# Tuning a nanobody against translation initiation factor SUI1

Here is our target, translation initiation factor SUI1 from Nitratifractor: MFEIGAKIDAGWSSDNKQKKKSKSSEDALPPEKHTLKIRLEKRRGKWVTLCSPFRLPREEKSRLLSSLKKELGCGGTFKEETLELQGKRSEELRQALKQRGFSKTN

And here is the nanobody we start from: QVQLVESGGGSAQPGGSLRLSCAVSGSLNDDFIMGWFRQAPGKQRELVARIFRLLGFTNYADSVKGRFTISRDNGWNTVYLQSNSLKPEDSAVYYCNVVEILPTPGGYYNYWGQGTQVTVSS

Folding the sequences together gives this model.
Amino acid sequence: MFEIGAKIDAGWSSDNKQKKKSKSSEDALPPEKHTLKIRLEKRRGKWVTLCSPFRLPREEKSRLLSSLKKELGCGGTFKEETLELQGKRSEELRQALKQRGFSKTN
Amino acid sequence: QVQLVESGGGSAQPGGSLRLSCAVSGSLNDDFIMGWFRQAPGKQRELVARIFRLLGFTNYADSVKGRFTISRDNGWNTVYLQSNSLKPEDSAVYYCNVVEILPTPGGYYNYWGQGTQVTVSS
Repeated sequence: MFEIGAKIDAGWSSDNKQKKKSKSSEDALPPEKHTLKIRLEKRRGKWVTLCSPFRLPREEKSRLLSSLKKELGCGGTFKEETLELQGKRSEELRQALKQRGFSKTN
Repeated sequence: QVQLVESGGGSAQPGGSLRLSCAVSGSLNDDFIMGWFRQAPGKQRELVARIFRLLGFTNYADSVKGRFTISRDNGWNTVYLQSNSLKPEDSAVYYCNVVEILPTPGGYYNYWGQGTQVTVSS
């Protein structure tokens, strides 16, 4: 039965890569293929943790954001390919991403 | 709490196949990773395959790519490992694993089954 080689050779054998296209991402990557840069910015006297570039469909970005906000107990948003979290959370975010399969961060 | 029970182990000839199953009982949140690890005598336990609930991706050890497939039922009550083209070096105790990510920084529960023996001989 298994077309195992074809699915595995594509880097995915799971179905969440979407049979249905997400709206704007034809270049979605599995988490382990992402190379993410985490950085801090200070905005109006408050720190923001930024992480980019994510190559995920909109629905997957939304699920990831919701999960991270719950784990880290903070506000946040995705703006295009950039995740933004309130506060100085570089190390917490790095570990949370690694646990979710995003193993390549700065 | 969460309990994991493996089945489907046994003996196979080289080139054969086995299908391992892991029954998952109890309540999990919706942010978890299910997987299979294995340990041969005198060796460290190693990852074989895992599947991420949140984004649906899978990972495989290089040694099993193209031969093994992880899958699950629709309700995430059972995770499977279809193990094809078996080799003597695949002989090991195979363990089911679930990592449940908690809504606290760095928080998780790590669940293990008791293991099932796979023996590939010639």

The site is largely helical. On the target, it includes Pro30, Pro31 and Glu32, a stretch from Glu60 to Leu72, and another from Gln99 to Phe102. The nanobody's CDR2 lays hydrophobic side chains across it, Asp31 of CDR1 forms a salt bridge with target Arg100, and CDR3 reaches target Lys70, Glu71 and Leu72.

Every structure and binding change we discuss is a computational prediction, not an observation. Residues are numbered sequentially along each chain, without an antibody scheme. Each mutant is made from, and compared with, the best nanobody so far, which we call the template.

## 1. Thr58 and Leu102

Our calculations indicate that Thr58 to Met, together with Leu102 to Gln, disfavors complex formation. Both original residues are peripheral: Thr58 in CDR2 grazes target Trp12, Ser14 and Glu32, and Leu102 in CDR3 grazes target Glu71. The mutant cannot be placed reliably, and such light contacts don't explain why.

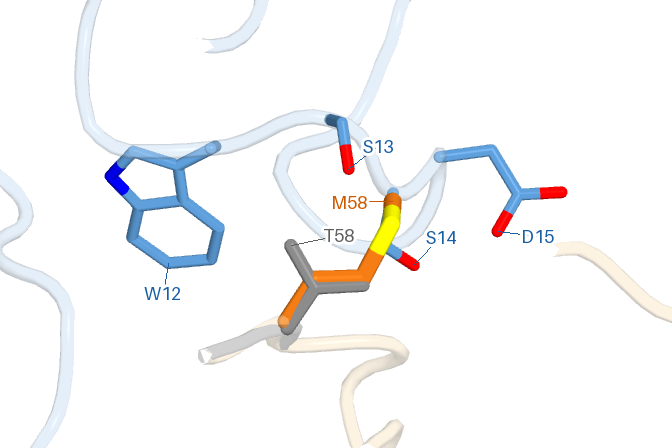
Thr58 to Met on the template's pose near target Trp12 and Ser14, with the old side chain gray, the new one orange and target residues blue. In every panel, a dashed line is a polar contact in that particular model; some don't hold up in repeat predictions, and the text doesn't count them.

## 2. Ile33 and Ile101

Next comes Ile33 to Phe with Ile101 to Val, whose predicted binding is weaker than the template's. Ile33 in CDR1 only brushes target Gln99, while Ile101 in CDR3 rests against target Gln99 and Arg100. No dependable pose emerges. Added bulk at one position or lost reach at the other could be responsible.

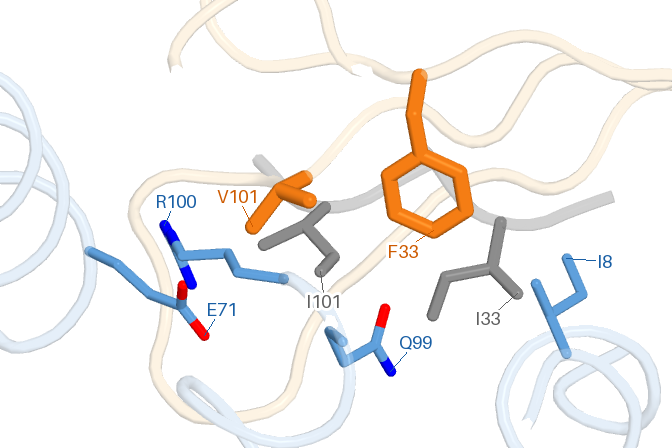
Ile33 to Phe and Ile101 to Val, with target Glu71, Gln99 and Arg100.

## 3. Phe57 and Thr104

Phe57 to Tyr and Thr104 to Asn together improve the modelled affinity. In CDR2, the ring at 57 keeps target Pro31 but leaves Pro30. Where Thr104 only skimmed target Glu71, Asn104 hydrogen-bonds to the backbone of target Lys70 and Glu71 and lies against Leu72 and Gly73.

The pose shifts, and the nanobody's Tyr108 gains a hydrogen bond to target Glu71 while its Gly106 loses one. We can't divide the credit, and both mutations enter the template.

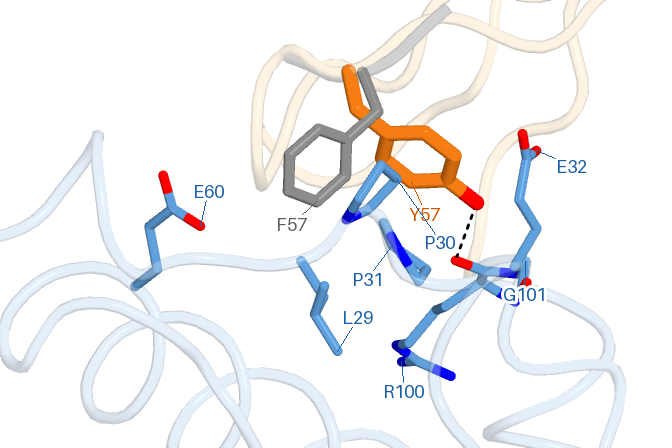
Phe57 to Tyr, with target Pro30, Pro31, Glu32 and Glu60.

## 4. Pro103

With the new template as baseline, Pro103 to Trp sharply lowers predicted affinity. This CDR3 proline makes only glancing contact with target Lys70, and the mutant has no trustworthy pose. Perhaps the large indole is hard to accommodate here.

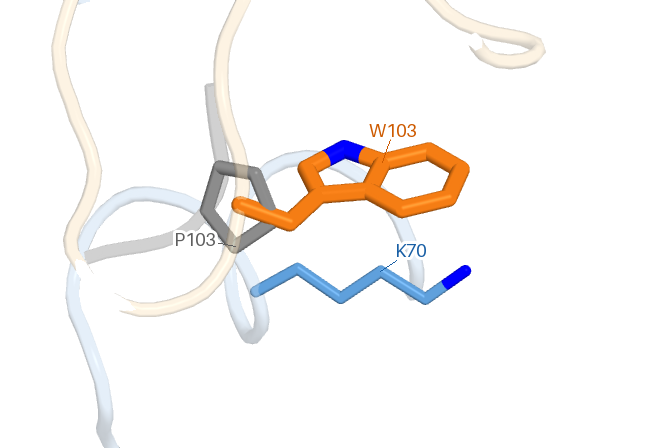
Pro103 to Trp on the template's pose, beside target Lys70.

## 5. Leu55 and Asn104

By our calculations, Leu55 to Arg with Asn104 to Asp strongly disfavors the complex. Leu55 in CDR2 nestles against target Glu60 and Phe102, and Asn104 bonds to the target's backbone. Both now carry a charge, and the binding mode becomes uncertain. Arginine may suit the phenylalanine poorly, or aspartate may be repelled by target Glu71.

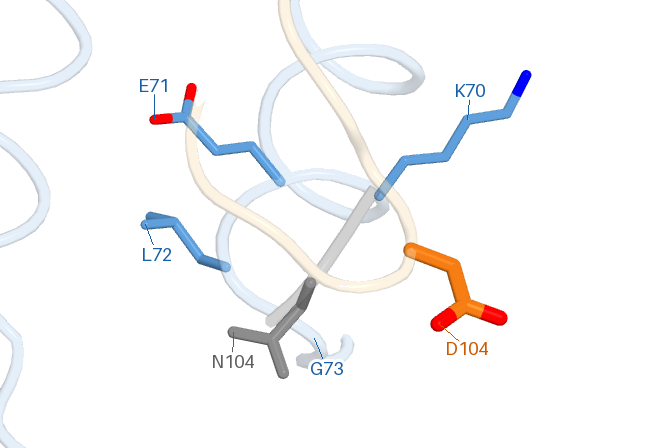
Asn104 to Asp on the template's pose, with target Lys70, Glu71, Leu72 and Gly73.

## 6. Tyr57

For Tyr57 to Gln, computed binding is much weaker than the template's. The tyrosine sits against target Pro31, and with glutamine no convincing pose is found. Aromatic rings stack well on proline, so losing that flat face is a plausible cause.

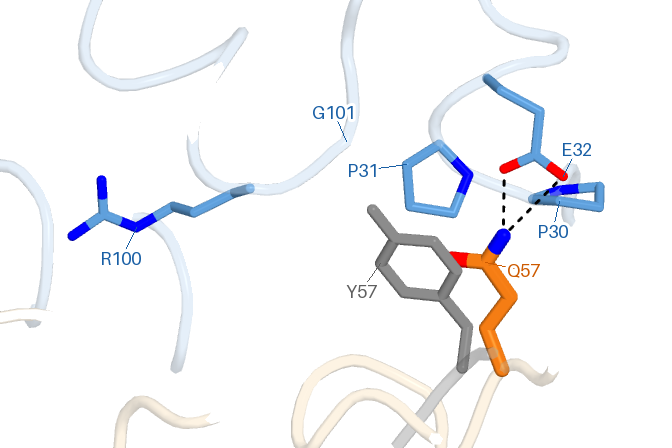
Tyr57 to Gln, with target Pro30, Pro31 and Glu32.

## 7. Pro103

Introduced into the nanobody, Pro103 to Lys severely compromises predicted affinity. The proline's light touch on target Lys70 gives way to a complex we cannot model with confidence. Bringing two positive charges together may be the trouble.

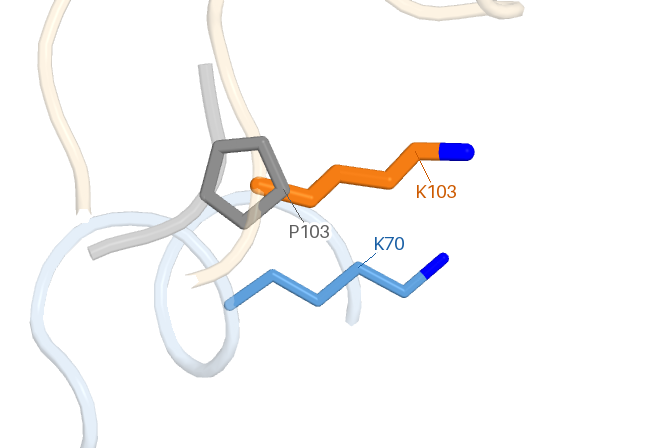
Pro103 to Lys on the template's pose, near target Lys70.

## 8. Pro103

Relative to the template, Pro103 to Tyr raises computed affinity. Where proline hardly reached target Lys70, tyrosine lies against both Lys70 and Glu71. Elsewhere, the nanobody's Tyr57 gains a hydrogen bond to target Glu60, though its Asn104 loses its backbone bonds.

A single ring may cover the carbon chains of these target residues without tryptophan's bulk or lysine's charge. Tyr103 joins the template.

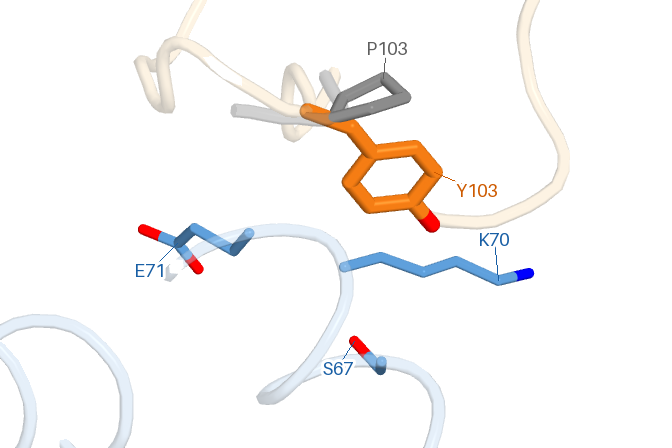
Pro103 to Tyr, with target Ser67, Lys70 and Glu71.

## 9. Phe52 and Tyr108

The calculations show Phe52 to Leu plus Tyr108 to Gly heavily disfavoring association. Phe52 in CDR2 covers target Arg100 and Gly101, while Tyr108 in CDR3 hydrogen-bonds to target Glu71 and leans on Gln99. With both rings gone, the pose is unresolved, and we can't say which loss matters more.

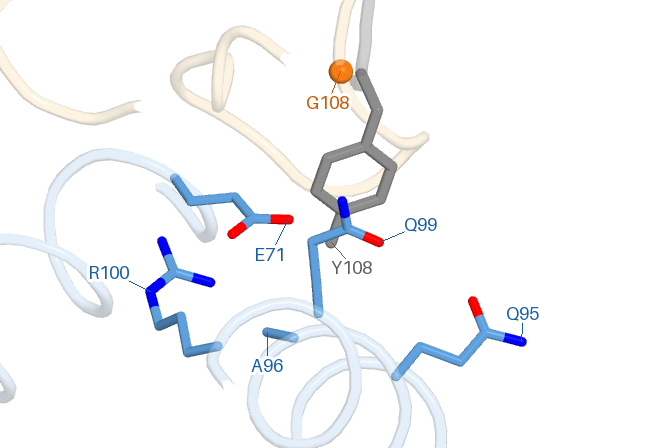
Tyr108 to Gly on the template's pose, with target Glu71, Gln99 and Arg100.

## 10. Tyr108

Now take Tyr108 to Gln, whose predicted binding is stronger than the template's. Glutamine gives up tyrosine's hold on target Glu71 and instead hydrogen-bonds to target Gln99, a natural pairing of amides. The pose shifts, and the nanobody's Asp30 gains a salt bridge with target Lys70. So a ring seems unnecessary at 108, and we carry Gln108 forward.

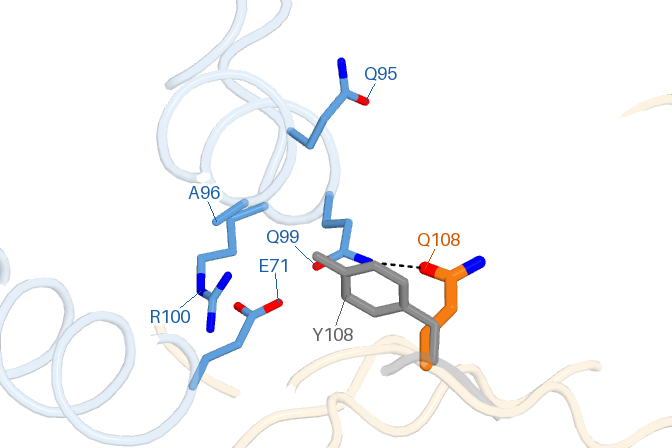
Tyr108 to Gln, with target Glu71, Gln95 and Gln99.

## 11. Tyr57

Tyr57 to Asn leaves the modelled affinity reduced. Tyrosine spans target Pro30, Pro31 and Glu60, hydrogen-bonding to the last. In a shifted pose, asparagine keeps only Pro31 of these and bonds to target Glu32 instead. As with glutamine, an amide appears to be a poor substitute for the ring.

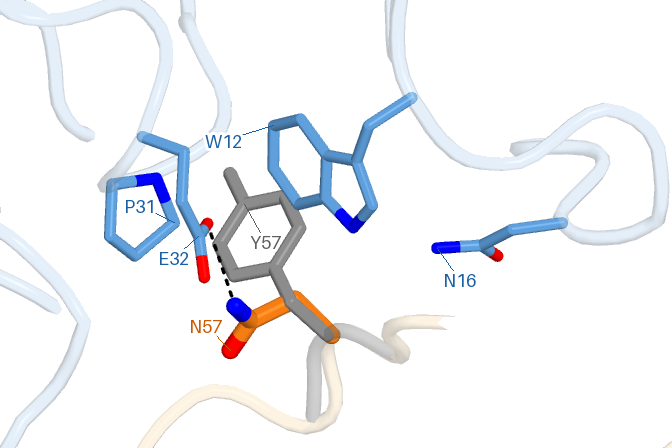
Tyr57 to Asn, with the template laid onto the mutant's pose near target Pro31 and Glu32.

## 12. Leu54 and Tyr103

Against the template, Leu54 to Ile with Tyr103 to Trp greatly lowers expected affinity. Leu54 in CDR2 fits against target Arg63, Leu64 and Ser67, and its backbone hydrogen-bonds to Arg63. Tyr103 covers target Lys70 and Glu71. The mutant has no reliable placement. Tryptophan at 103 has already fared badly alone, so we can't assume isoleucine is to blame.

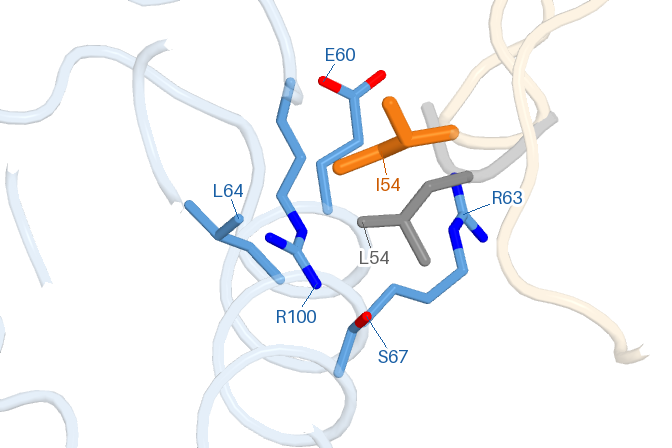
Leu54 to Ile on the template's pose, with target Arg63, Leu64 and Ser67.

## 13. Leu54 and Leu55

Our calculations indicate that Leu54 to Ser with Leu55 to Gln strongly disfavors complex formation. Between them, the leucines cover a patch that includes target Leu64 and Phe102. With both made polar, no credible pose remains, probably because hydrophobic burial is lost.

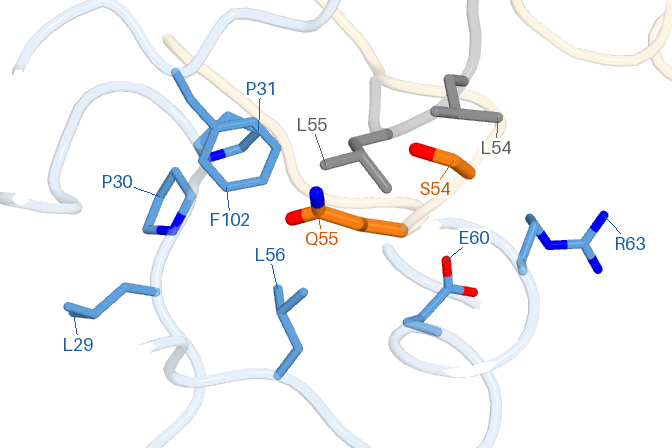
Leu54 to Ser and Leu55 to Gln, with target Glu60, Arg63 and Phe102.

## 14. Leu55

For Leu55 to Trp, predicted binding is far weaker than the template's. Tryptophan keeps leucine's partners, target Glu60 and Phe102, and adds Pro31 and Arg100. But the pose shifts: the nanobody's Tyr57 loses target Glu60, its Leu54 leaves target Ser67, and its Arg53 approaches the like-charged target Arg63. The larger side chain seems to gain contact at its neighbors' expense.

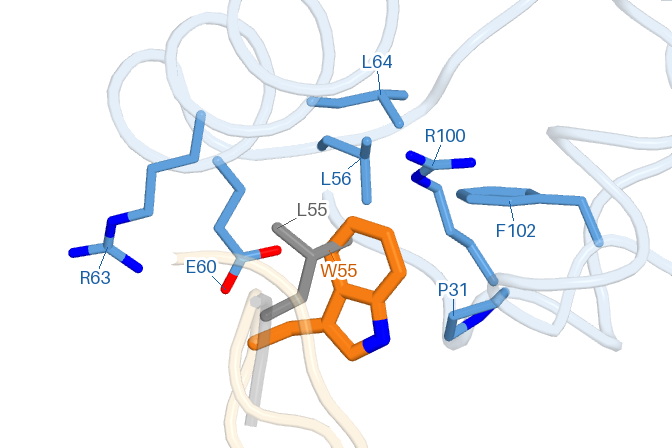
Leu55 to Trp, with target Pro31, Glu60, Arg100 and Phe102.

## 15. Asp30

Putting Asp30 to Tyr into CDR1 compromises computed affinity. The salt bridge with target Lys70 disappears, and tyrosine finds no lasting partner. As the pose shifts, the nanobody's Asn104 gains a backbone bond to target Glu71, but this apparently cannot replace the charge pair.

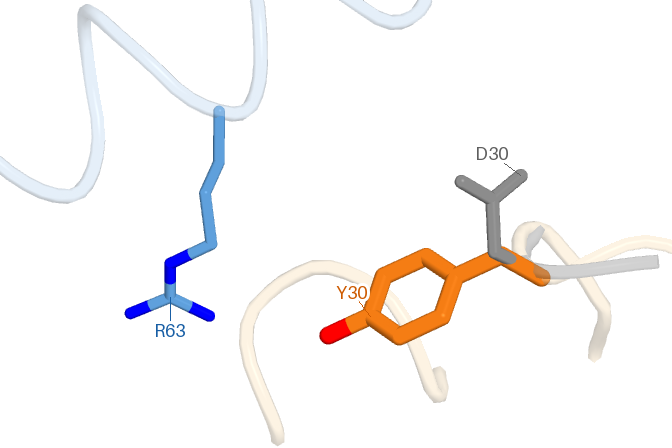
Asp30 to Tyr, with the template laid onto the mutant's pose near target Arg63.

## 16. Asn59 and Ile101

From the template's baseline, Asn59 to Ser with Ile101 to Trp lowers predicted affinity steeply. In CDR2, the shorter serine loses asparagine's hydrogen bond to target Glu32. Tryptophan keeps isoleucine's contacts with target Glu71 and Gln99, adds Arg100 and hydrogen-bonds to Gln99. However, the nanobody now sits in a different pose, and either mutation could account for the drop.

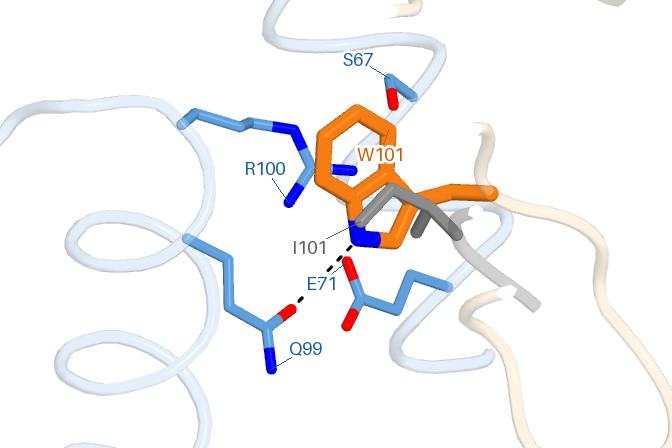
Ile101 to Trp, with target Glu71, Gln99 and Arg100.

## 17. Ile33

In our calculations, Ile33 to Tyr strongly disfavors the complex. Isoleucine is only marginally in contact with target Gln99, yet the mutant's pose is undetermined. That contact explains little, but the earlier Phe33 mutant also fell back, so a ring here may crowd the surrounding loops.

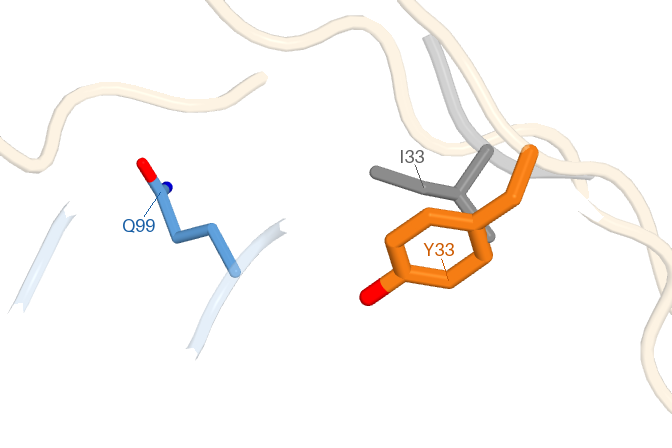
Ile33 to Tyr, beside target Gln99.

## 18. Ile33 and Asn104

Consider Ile33 to Val with Asn104 to Thr, whose modelled binding is stronger than the template's. Valine brushes target Gln99 just as isoleucine did. Threonine, the starting residue at 104, gives up a backbone bond to target Lys70 that asparagine had regained, and only skims Glu71. The nanobody's Leu54 gains contact with target Arg100. These contacts don't clearly explain the gain, and both mutations are kept.

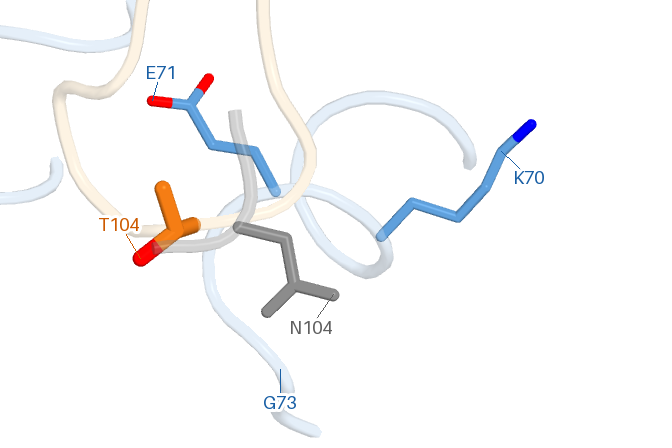
Asn104 to Thr, with target Lys70, Glu71 and Gly73.

## 19. Pro105

Introduced into CDR3, Pro105 to His diminishes predicted affinity. Proline rests on target Leu72 and Glu92, whereas histidine merely grazes Glu71. The nanobody's Tyr103 picks up contact with target Glu71, but its Gly106 loses a backbone hydrogen bond to that residue. Proline probably supplies both a nonpolar surface and a helpful bend.

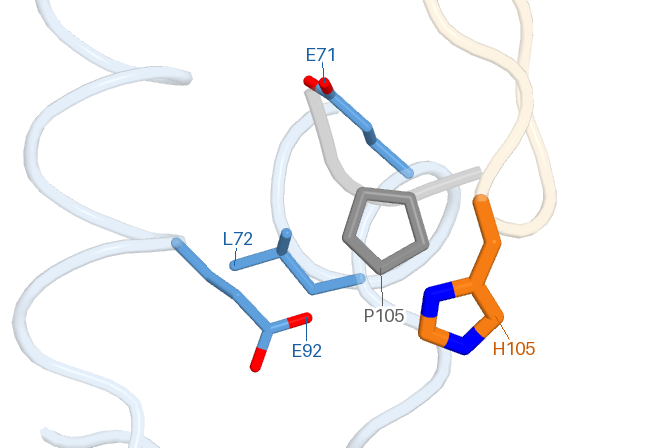
Pro105 to His, with target Glu71, Leu72 and Glu92.

## What this target wants

The best design overall is mutant 18: QVQLVESGGGSAQPGGSLRLSCAVSGSLNDDFVMGWFRQAPGKQRELVARIFRLLGYTNYADSVKGRFTISRDNGWNTVYLQSNSLKPEDSAVYYCNVVEILYTPGGQYNYWGQGTQVTVSS

Its net changes are Ile33 to Val, Phe57 to Tyr, Pro103 to Tyr and Tyr108 to Gln. It is predicted to bind far better than the starting nanobody, with a confidently modelled interface.

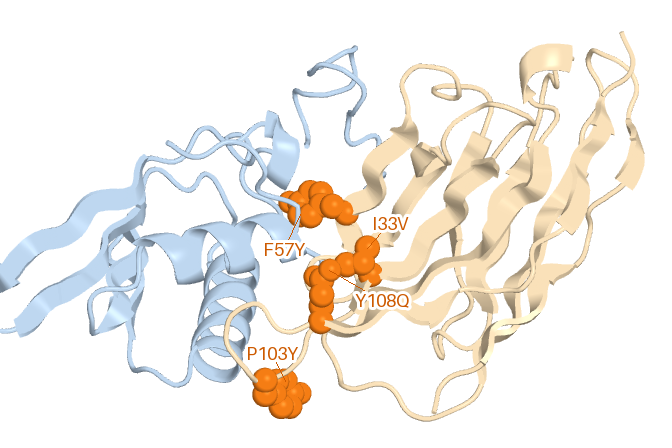
The whole final complex, with the target pale blue, the nanobody pale orange and side chains that differ from the start as orange spheres.

The predictions favor a hydrophobic CDR2: Phe52 over target Arg100 and Gly101, Leu54 against target Leu64, Leu55 against target Phe102, and an aromatic ring at 57 on the target's prolines. Around this core, they favor acidic residues at 30 and 31, paired with target Lys70 and Arg100, and Asn59 bonding to target Glu32. Positions 52, 54 and 59 were changed only in pairs, and 31 never, so their roles rest mainly on the modelled contacts.

In CDR3, the predictions favor tyrosine at 103 along target Lys70, proline at 105 against target Leu72, and glutamine at 108 bonding to target Gln99. Ile101 stays against target Gln99 and Arg100, and the backbones of Gly106 and Gly107 bond to target Glu71 and Gln99, respectively.

They disfavor a ring in place of the aliphatic residue at 33, amides at 57, lysine at 103, and making the leucine pair polar. Tryptophan is disfavored at both 55 and 103, and position 55 shows that touching more of this target need not mean stronger predicted binding.